User: The target is the SynChlorMet cassette protein ScmD from Methanomicrobiaceae: MTNADIKPVQNPQIIFREEFDDWAILFDPDTGEAYGLNPTGAWVWKLLDGKNSIEEICESIRGAFSDVPAGSPAEITTFIDELVEKGFAGQDVTPHGTG
The starting binder is an antibody Fv: VH: DVQLQESGPSLVKPSQTLSLTCSVTGDSVTRVRWSWIRKFPGNRLEYMGYVDSDGDAGYNPSLKSRISITRDTSKNQYYLDLNSVTTEDTATYYCANNIGEYWGQGTLVTVSA VL: DIVLTQSPATLSVTPGNSVSLSCRASQSVDVFLHWYQQKSHESPRLLIKYTSKRESGIPSRFRGRGRGTRFRLSINSVETEDFGMYFCQQVWQLVRTFGGGTKLEIK

The two are predicted to dock like this:
Amino acid sequence: MTNADIKPVQNPQIIFREEFDDWAILFDPDTGEAYGLNPTGAWVWKLLDGKNSIEEICESIRGAFSDVPAGSPAEITTFIDELVEKGFAGQDVTPHGTG
Amino acid sequence: DVQLQESGPSLVKPSQTLSLTCSVTGDSVTRVRWSWIRKFPGNRLEYMGYVDSDGDAGYNPSLKSRISITRDTSKNQYYLDLNSVTTEDTATYYCANNIGEYWGQGTLVTVSA
Amino acid sequence: DIVLTQSPATLSVTPGNSVSLSCRASQSVDVFLHWYQQKSHESPRLLIKYTSKRESGIPSRFRGRGRGTRFRLSINSVETEDFGMYFCQQVWQLVRTFGGGTKLEIK
């Protein structure tokens, strides 16, 4: 199992609130933490459904935003890791199929 | 740092309302969700419900509107009211922050004639 | 309503040996499952958040894994302070539910 097969998922308890100009705020009502999302971050957040790999998320961003840098997979991974650390998202750290 | 303490009667008669207070120090009852959980004889835990930062509450459906969870922001307390109790409501009652990092000591409430 | 079924109900172990506790959910909770320990005469203690994230101060011998409907808590080289009750809790829904618990006791 490689990191390319990781399919992150939103914590369903996180409140997502869209603002003007495609910006958003995430709020964890259990910890009181808030996290601001720019338009790219809000797009990534909406793709965290447990069914999209990091690479699939990156492809979607490139289709939606013309100015995304070529290093996007590393930046997306870093962003998602931060969300996981804060409890805003989860990801599977256990190898698939090992039962 | 954060401390929670339950208080209230240890004995309640059937058909009465069980009323408990959770006093919170080191944090605010308006910052996050705060919950009530109970442990029955036989070690079963039941999540009862919460009050959130806006003062809105959510409840375990099994308690069927017998339950009310409220707060007093000036005293930094939140409350459990459980109506129409029976002997099956005998349990140790805990208050906790909803993420579960901080718990009160628990208070045993016995429902008996 | 999401039902969590823990097995076994009681697990007897000699200190130094390793154990694995099971929690099964009636429907998917993805990774949104916590583990608690409760010793006699104490309040529950959060061990692991979100399937695998150890809470601060929890020894590394506690490890969680799973996704969807099947979860396990492993305790490597059980120590005498580890005996007590263990509960899983789903945090997928607003109204949480607990499993029935596994009692870890000395053999």
How does it sit?

Advisor: All structures and outcomes here reflect a computational prediction of the interface, with nothing measured in a lab. Numbering is sequential along each chain; H: marks heavy-chain residues and L: light-chain ones.

The heavy chain meets the target's Pro29–Thr31 loop, where Asp30 forms salt bridges with H:Arg33 and L:Arg96. The light chain covers target Val9 through Gln13 and reaches Glu85 through L:Lys53.

User: What does the mutation H:R33D do?

Advisor: Besides its salt bridge, H:Arg33 lies against target Pro29, with a hydrogen bond between their backbones. With aspartate, predicted affinity decreases sharply and no reliable pose emerges. A negative charge near target Asp30 probably turns attraction into repulsion.

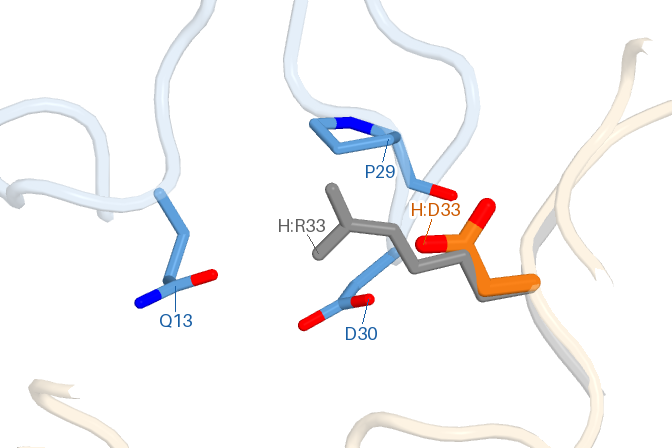
H:R33D beside target Gln13, Pro29 and Asp30, with the old side chain gray, the new one orange and target residues blue. These views use one predicted model apiece and draw its polar contacts as dashes; the text counts only contacts that most of the models share.

User: And L:V31H?

Advisor: L:Val31 rests on target Gly90. Predicted binding is about the same. Histidine contacts target Trp43 instead, apparently an even trade, so the starting design stays.

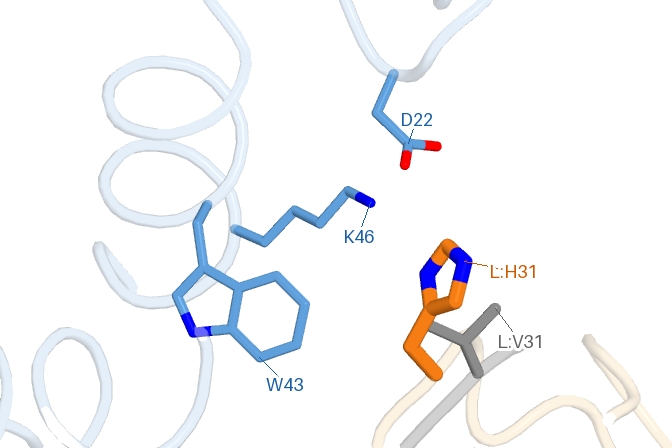
L:V31H with target Asp22, Trp43 and Lys46.

User: What about H:N98G + L:D30R?

Advisor: H:Asn98 hydrogen-bonds to target Asp30, and L:Asp30 touches target Val9. Predicted affinity increases, making this the running best. The pose shifts: glycine only grazes target Asp30, while arginine brushes target Val9, Asp49 and Asp92. A positive charge may suit those acidic neighbors, though neither mutation can be credited alone.

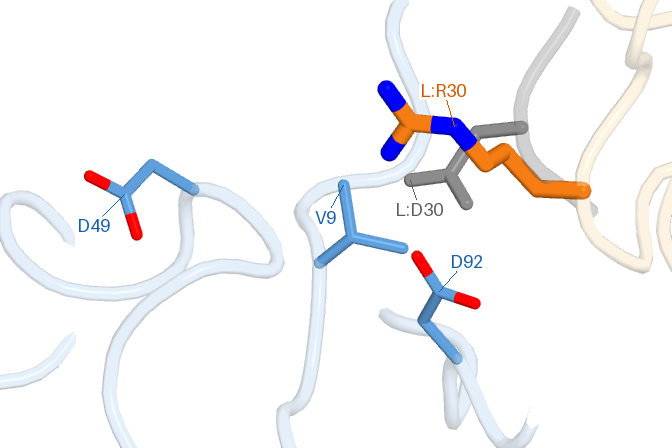
L:D30R near target Val9, Asp49 and Asp92.

User: How does H:V32T + H:I99Y fare?

Advisor: Both original residues lie against target Asp30 and Thr31. Predicted binding is weaker, and the pair is dropped. The replacements touch the same residues, so the contacts offer no explanation.

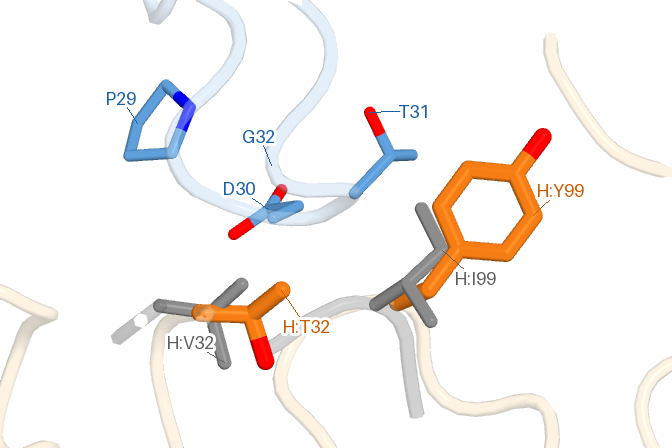
H:V32T + H:I99Y along target Pro29 through Gly32.

User: And H:R33K + H:G98D?

Advisor: H:Arg33 now hydrogen-bonds to target Gln13 as well as holding Pro29 and Asp30, which H:Gly98 hardly touches. Predicted affinity decreases greatly, leaving no dependable pose. Lysine may miss arginine's hydrogen bonds, or the added acid may repel target Asp30.

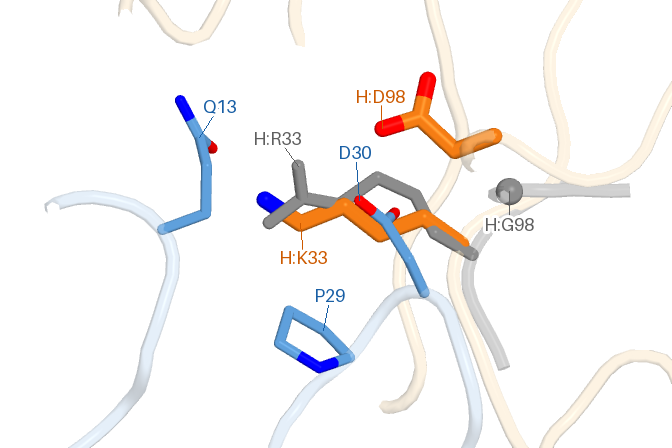
H:R33K + H:G98D with target Gln13, Pro29 and Asp30.

User: What happens with L:F32L + L:V91P?

Advisor: L:Phe32 spans target Val9 through Pro12, and L:Val91 skims target Gln13. Predicted binding is far weaker, and the pose becomes uncertain. Losing the broad ring could be responsible, as could proline constraining the binder's loop.

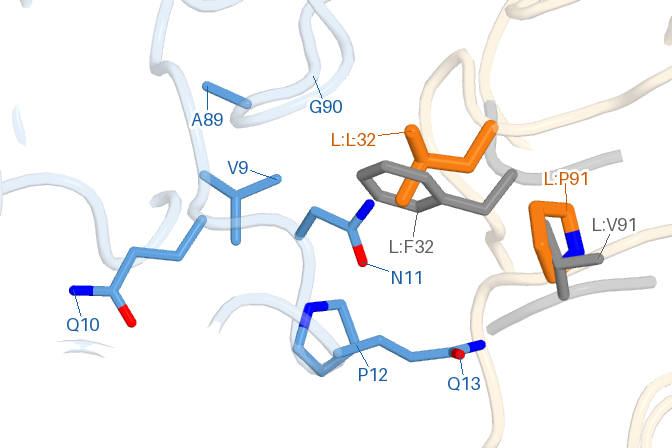
L:F32L + L:V91P near target Val9 through Gln13, Ala89 and Gly90.

User: What about L:R96E?

Advisor: L:Arg96 pairs with target Asp30. The mutation brings a large decrease in predicted affinity, with no credible pose. Two carboxylates likely repel where a salt bridge stood.

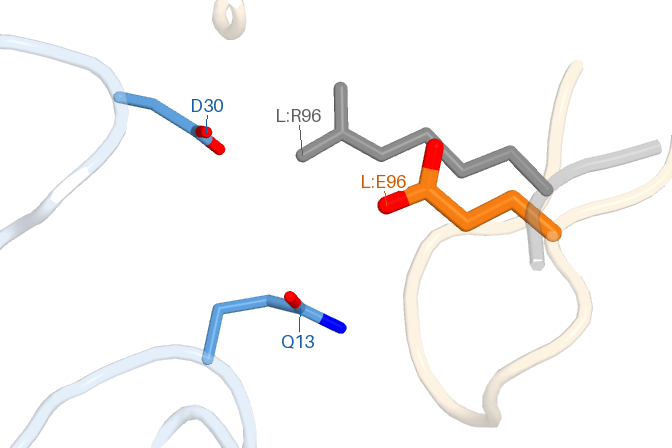
L:R96E beside target Gln13 and Asp30.

User: And H:R31N + L:R96H?

Advisor: H:Arg31 hydrogen-bonds to the backbone of target Thr31, while L:Arg96 bridges to target Asp30. Predicted binding is much weaker, without a trustworthy pose. Histidine, shorter and mostly neutral, probably cannot keep the salt bridge, although the other mutation may contribute.

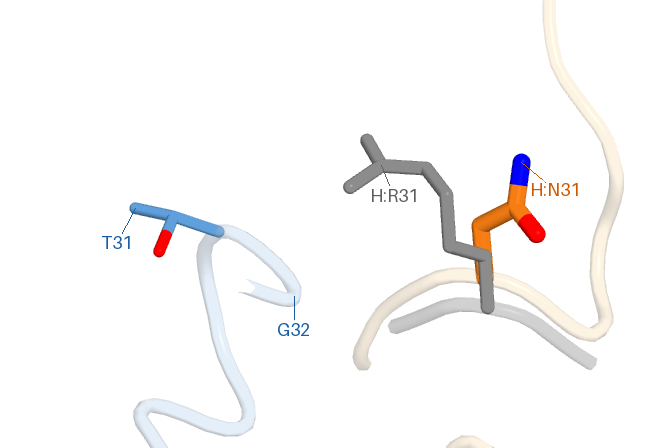
H:R31N near target Thr31 and Gly32.

User: What does L:Y50F change?

Advisor: L:Tyr50 hydrogen-bonds to target Asn11 and leans on Gly87. Predicted affinity holds steady, so tyrosine stays. Phenylalanine keeps only the Gly87 contact, suggesting that the hydroxyl adds little.

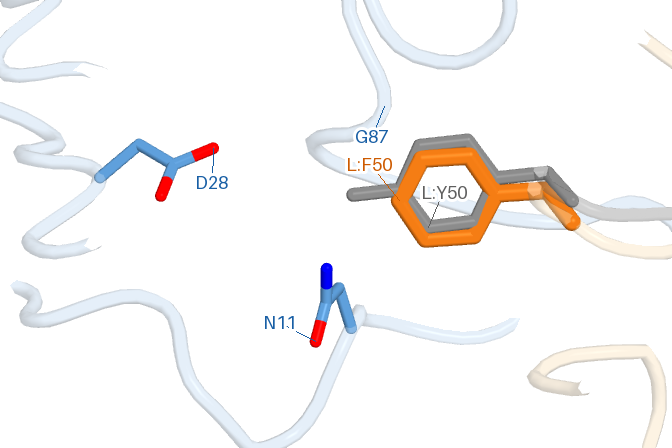
L:Y50F with target Asn11, Asp28 and Gly87.

User: How about H:S53L + L:V91T?

Advisor: H:Ser53 just reaches target Phe27, and L:Val91 only skims target Gln13. Predicted binding is stronger, and this becomes the running best.

Leucine settles against target Phe27 and Pro29, a natural match for a nonpolar side chain. Threonine lies against target Gln13 and hydrogen-bonds to it through its own backbone. L:Arg96 also gains a bond to that glutamine, and L:Arg30 packs against target Asp92. Together these seem to outweigh H:Arg33 losing its salt bridge.

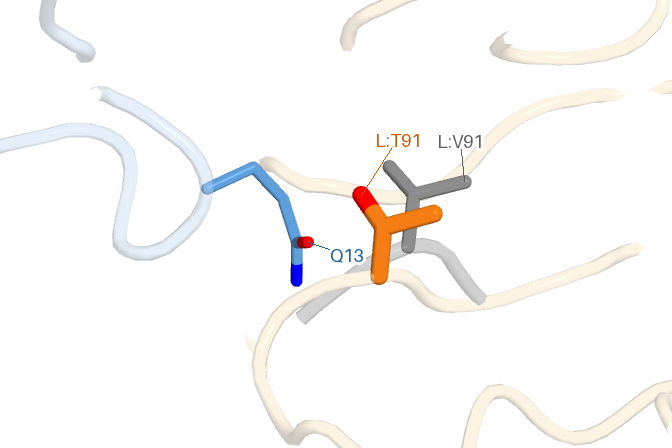
L:V91T beside target Gln13.

User: What does L:R30L do?

Advisor: L:Arg30 touches target Val9 and now forms a salt bridge with target Asp92. Predicted affinity decreases, so arginine stays. Leucine touches both without pairing charges. L:Phe32 slips from target Val9 and Gln10 toward Gly90, and L:Tyr50 loses its hydrogen bond. The cost may reflect this rearrangement along with the missing charge.

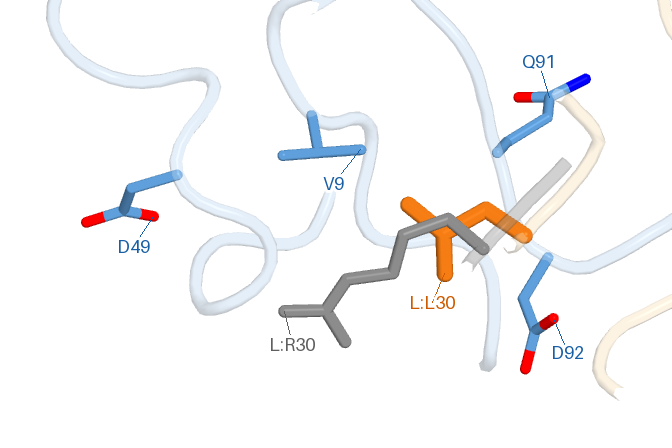
L:R30L among target Val9, Asp49, Gln91 and Asp92.

User: And H:I99L + L:R96I?

Advisor: H:Ile99 rests on target Asp30, while L:Arg96 engages both target Asp30 and Gln13. The pair gives weaker predicted binding and is set aside. Leucine keeps its contact, but L:Ile96 merely brushes Gln13. Losing arginine's polar bonds is the likelier cause, consistent with the other replacements there.

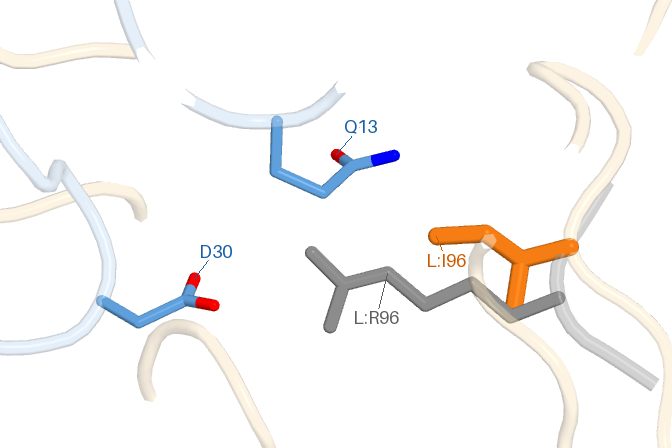
L:R96I with target Gln13 and Asp30.

User: What about L:R30V + L:W92V?

Advisor: L:Arg30 contacts target Val9 and Asp92, and L:Trp92 covers target Val9 and Pro12. Predicted affinity is essentially unchanged, as is the running best. L:Val30 keeps only Val9, while L:Val92 touches Pro12 and makes a backbone hydrogen bond to target Gln13. That bond may compensate; either way, the Asp92 salt bridge appears dispensable in this combination.

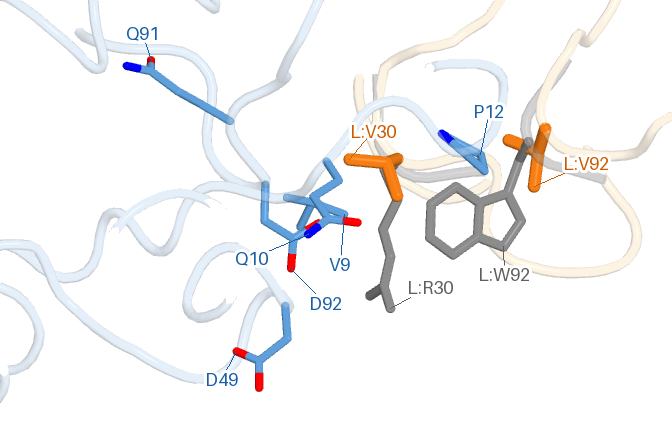
L:R30V + L:W92V near target Val9, Pro12 and Asp92.

User: What does H:I99Y do by itself?

Advisor: H:Ile99 sits against target Asp30. Predicted affinity increases, giving a new running best. Tyrosine keeps that contact, L:Phe32 gains target Gly90, and L:Tyr50 loses its bond to target Asn11. The larger ring may fit better, but the contacts do not clearly explain the gain. Its earlier setback could reflect the accompanying H:V32T or the different design it entered.

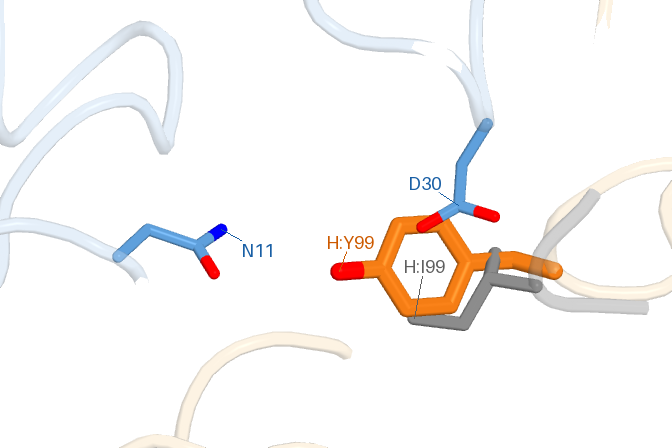
H:I99Y with target Asn11 and Asp30.

User: And H:D54E + L:Q93G?

Advisor: H:Asp54 has no consistent target contact, and the backbone of L:Gln93 hydrogen-bonds to target Gln13. Predicted binding stays level, and neither mutation is kept. Glutamate reaches target Arg17 for a salt bridge, while glycine nearly loses Gln13, so the effects may cancel.

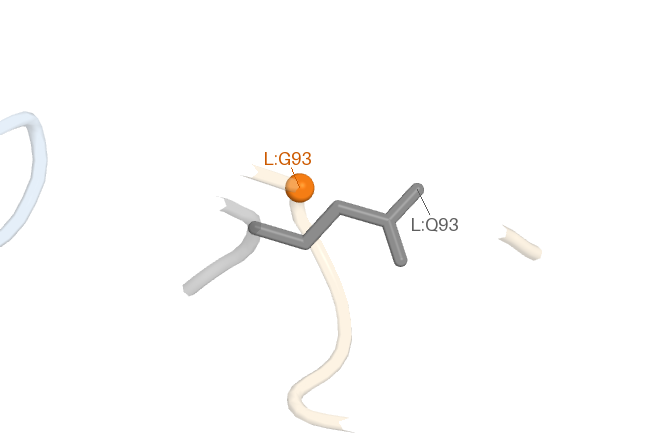
L:Q93G, with no target residue close enough to be drawn.

User: How does H:V32L fare?

Advisor: H:Val32 touches target Pro29 and Thr31. There is little change in predicted affinity, so valine remains. Leucine retains only Pro29, and H:Arg31 loses its bond to the Thr31 backbone, which suggests that those Thr31 contacts are not decisive.

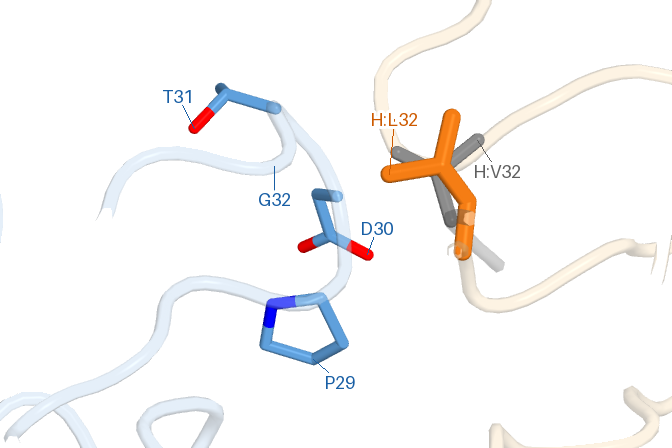
H:V32L along target Pro29 through Gly32.

User: What about L:F32W + L:Y50S?

Advisor: L:Phe32 covers target Val9, Asn11, Pro12, Ala89 and Gly90, while L:Tyr50 leans on target Gly87. Predicted binding is weaker, and the pair is discarded. Tryptophan adds packing and a hydrogen bond to the backbone of target Gln10, but serine makes no lasting contact. H:Leu53 also leaves target Pro29, and L:Lys53 loses its bond to the target's Glu85 backbone. The missing ring at L:50 or the extra bulk at L:32 could be responsible.

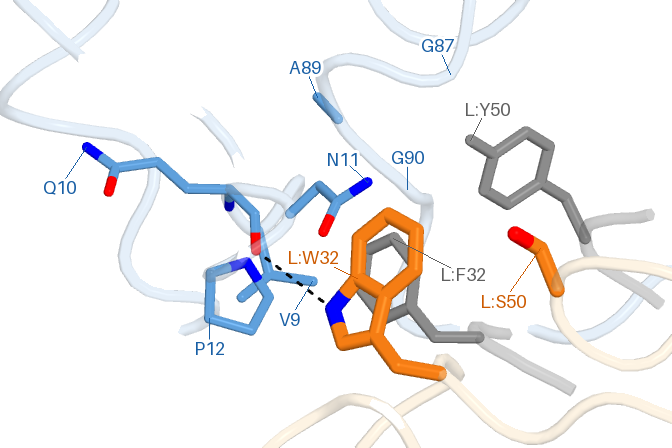
L:F32W + L:Y50S with target Val9 through Pro12, Gly87, Ala89 and Gly90.

User: Which design is best overall?

Advisor: The one carrying H:S53L + H:N98G + H:I99Y + L:D30R + L:V91T, from the step that introduces tyrosine alone. Its interface is modelled with confidence, and predicted binding is far stronger than at the start.

Its sequence is: VH: DVQLQESGPSLVKPSQTLSLTCSVTGDSVTRVRWSWIRKFPGNRLEYMGYVDLDGDAGYNPSLKSRISITRDTSKNQYYLDLNSVTTEDTATYYCANGYGEYWGQGTLVTVSA VL: DIVLTQSPATLSVTPGNSVSLSCRASQSVRVFLHWYQQKSHESPRLLIKYTSKRESGIPSRFRGRGRGTRFRLSINSVETEDFGMYFCQQTWQLVRTFGGGTKLEIK

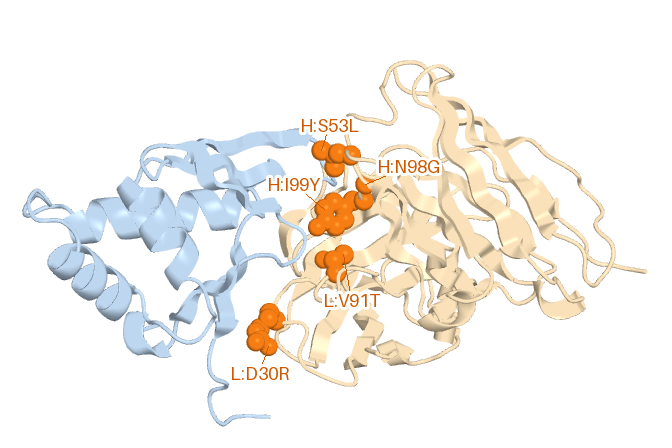
The whole final complex, with the target pale blue, the binder pale orange and side chains differing from the start as orange spheres.

User: What does this target want from a binder?

Advisor: The predictions favor arginines at H:33 and L:96, facing target Gln13, Pro29 and Asp30. Both hydrogen-bond to Gln13, and L:Arg96 supplies the salt bridge. Every variant replacing either has weaker predicted binding, and acids there are especially to be avoided.

Around that core, they favor tyrosine at H:99 against target Asp30, along with two pairs judged only together: nonpolar leucine at H:53 on target Phe27 and Pro29 with threonine at L:91 on Gln13, and glycine at H:98 with arginine at L:30 near target Asp92. Leucine at L:30 is disfavored, though valine is tolerated alongside L:W92V.

Phenylalanine at L:32, spread over target Val9, Asn11, Pro12, Ala89 and Gly90, and an aromatic ring at L:50 over Gly87 look worth keeping, though the evidence for their loss being costly comes from paired mutations. Proline at L:91 is suspect on similar grounds. The L:Tyr50 hydroxyl seems optional, and an added contact does not by itself guarantee higher predicted affinity.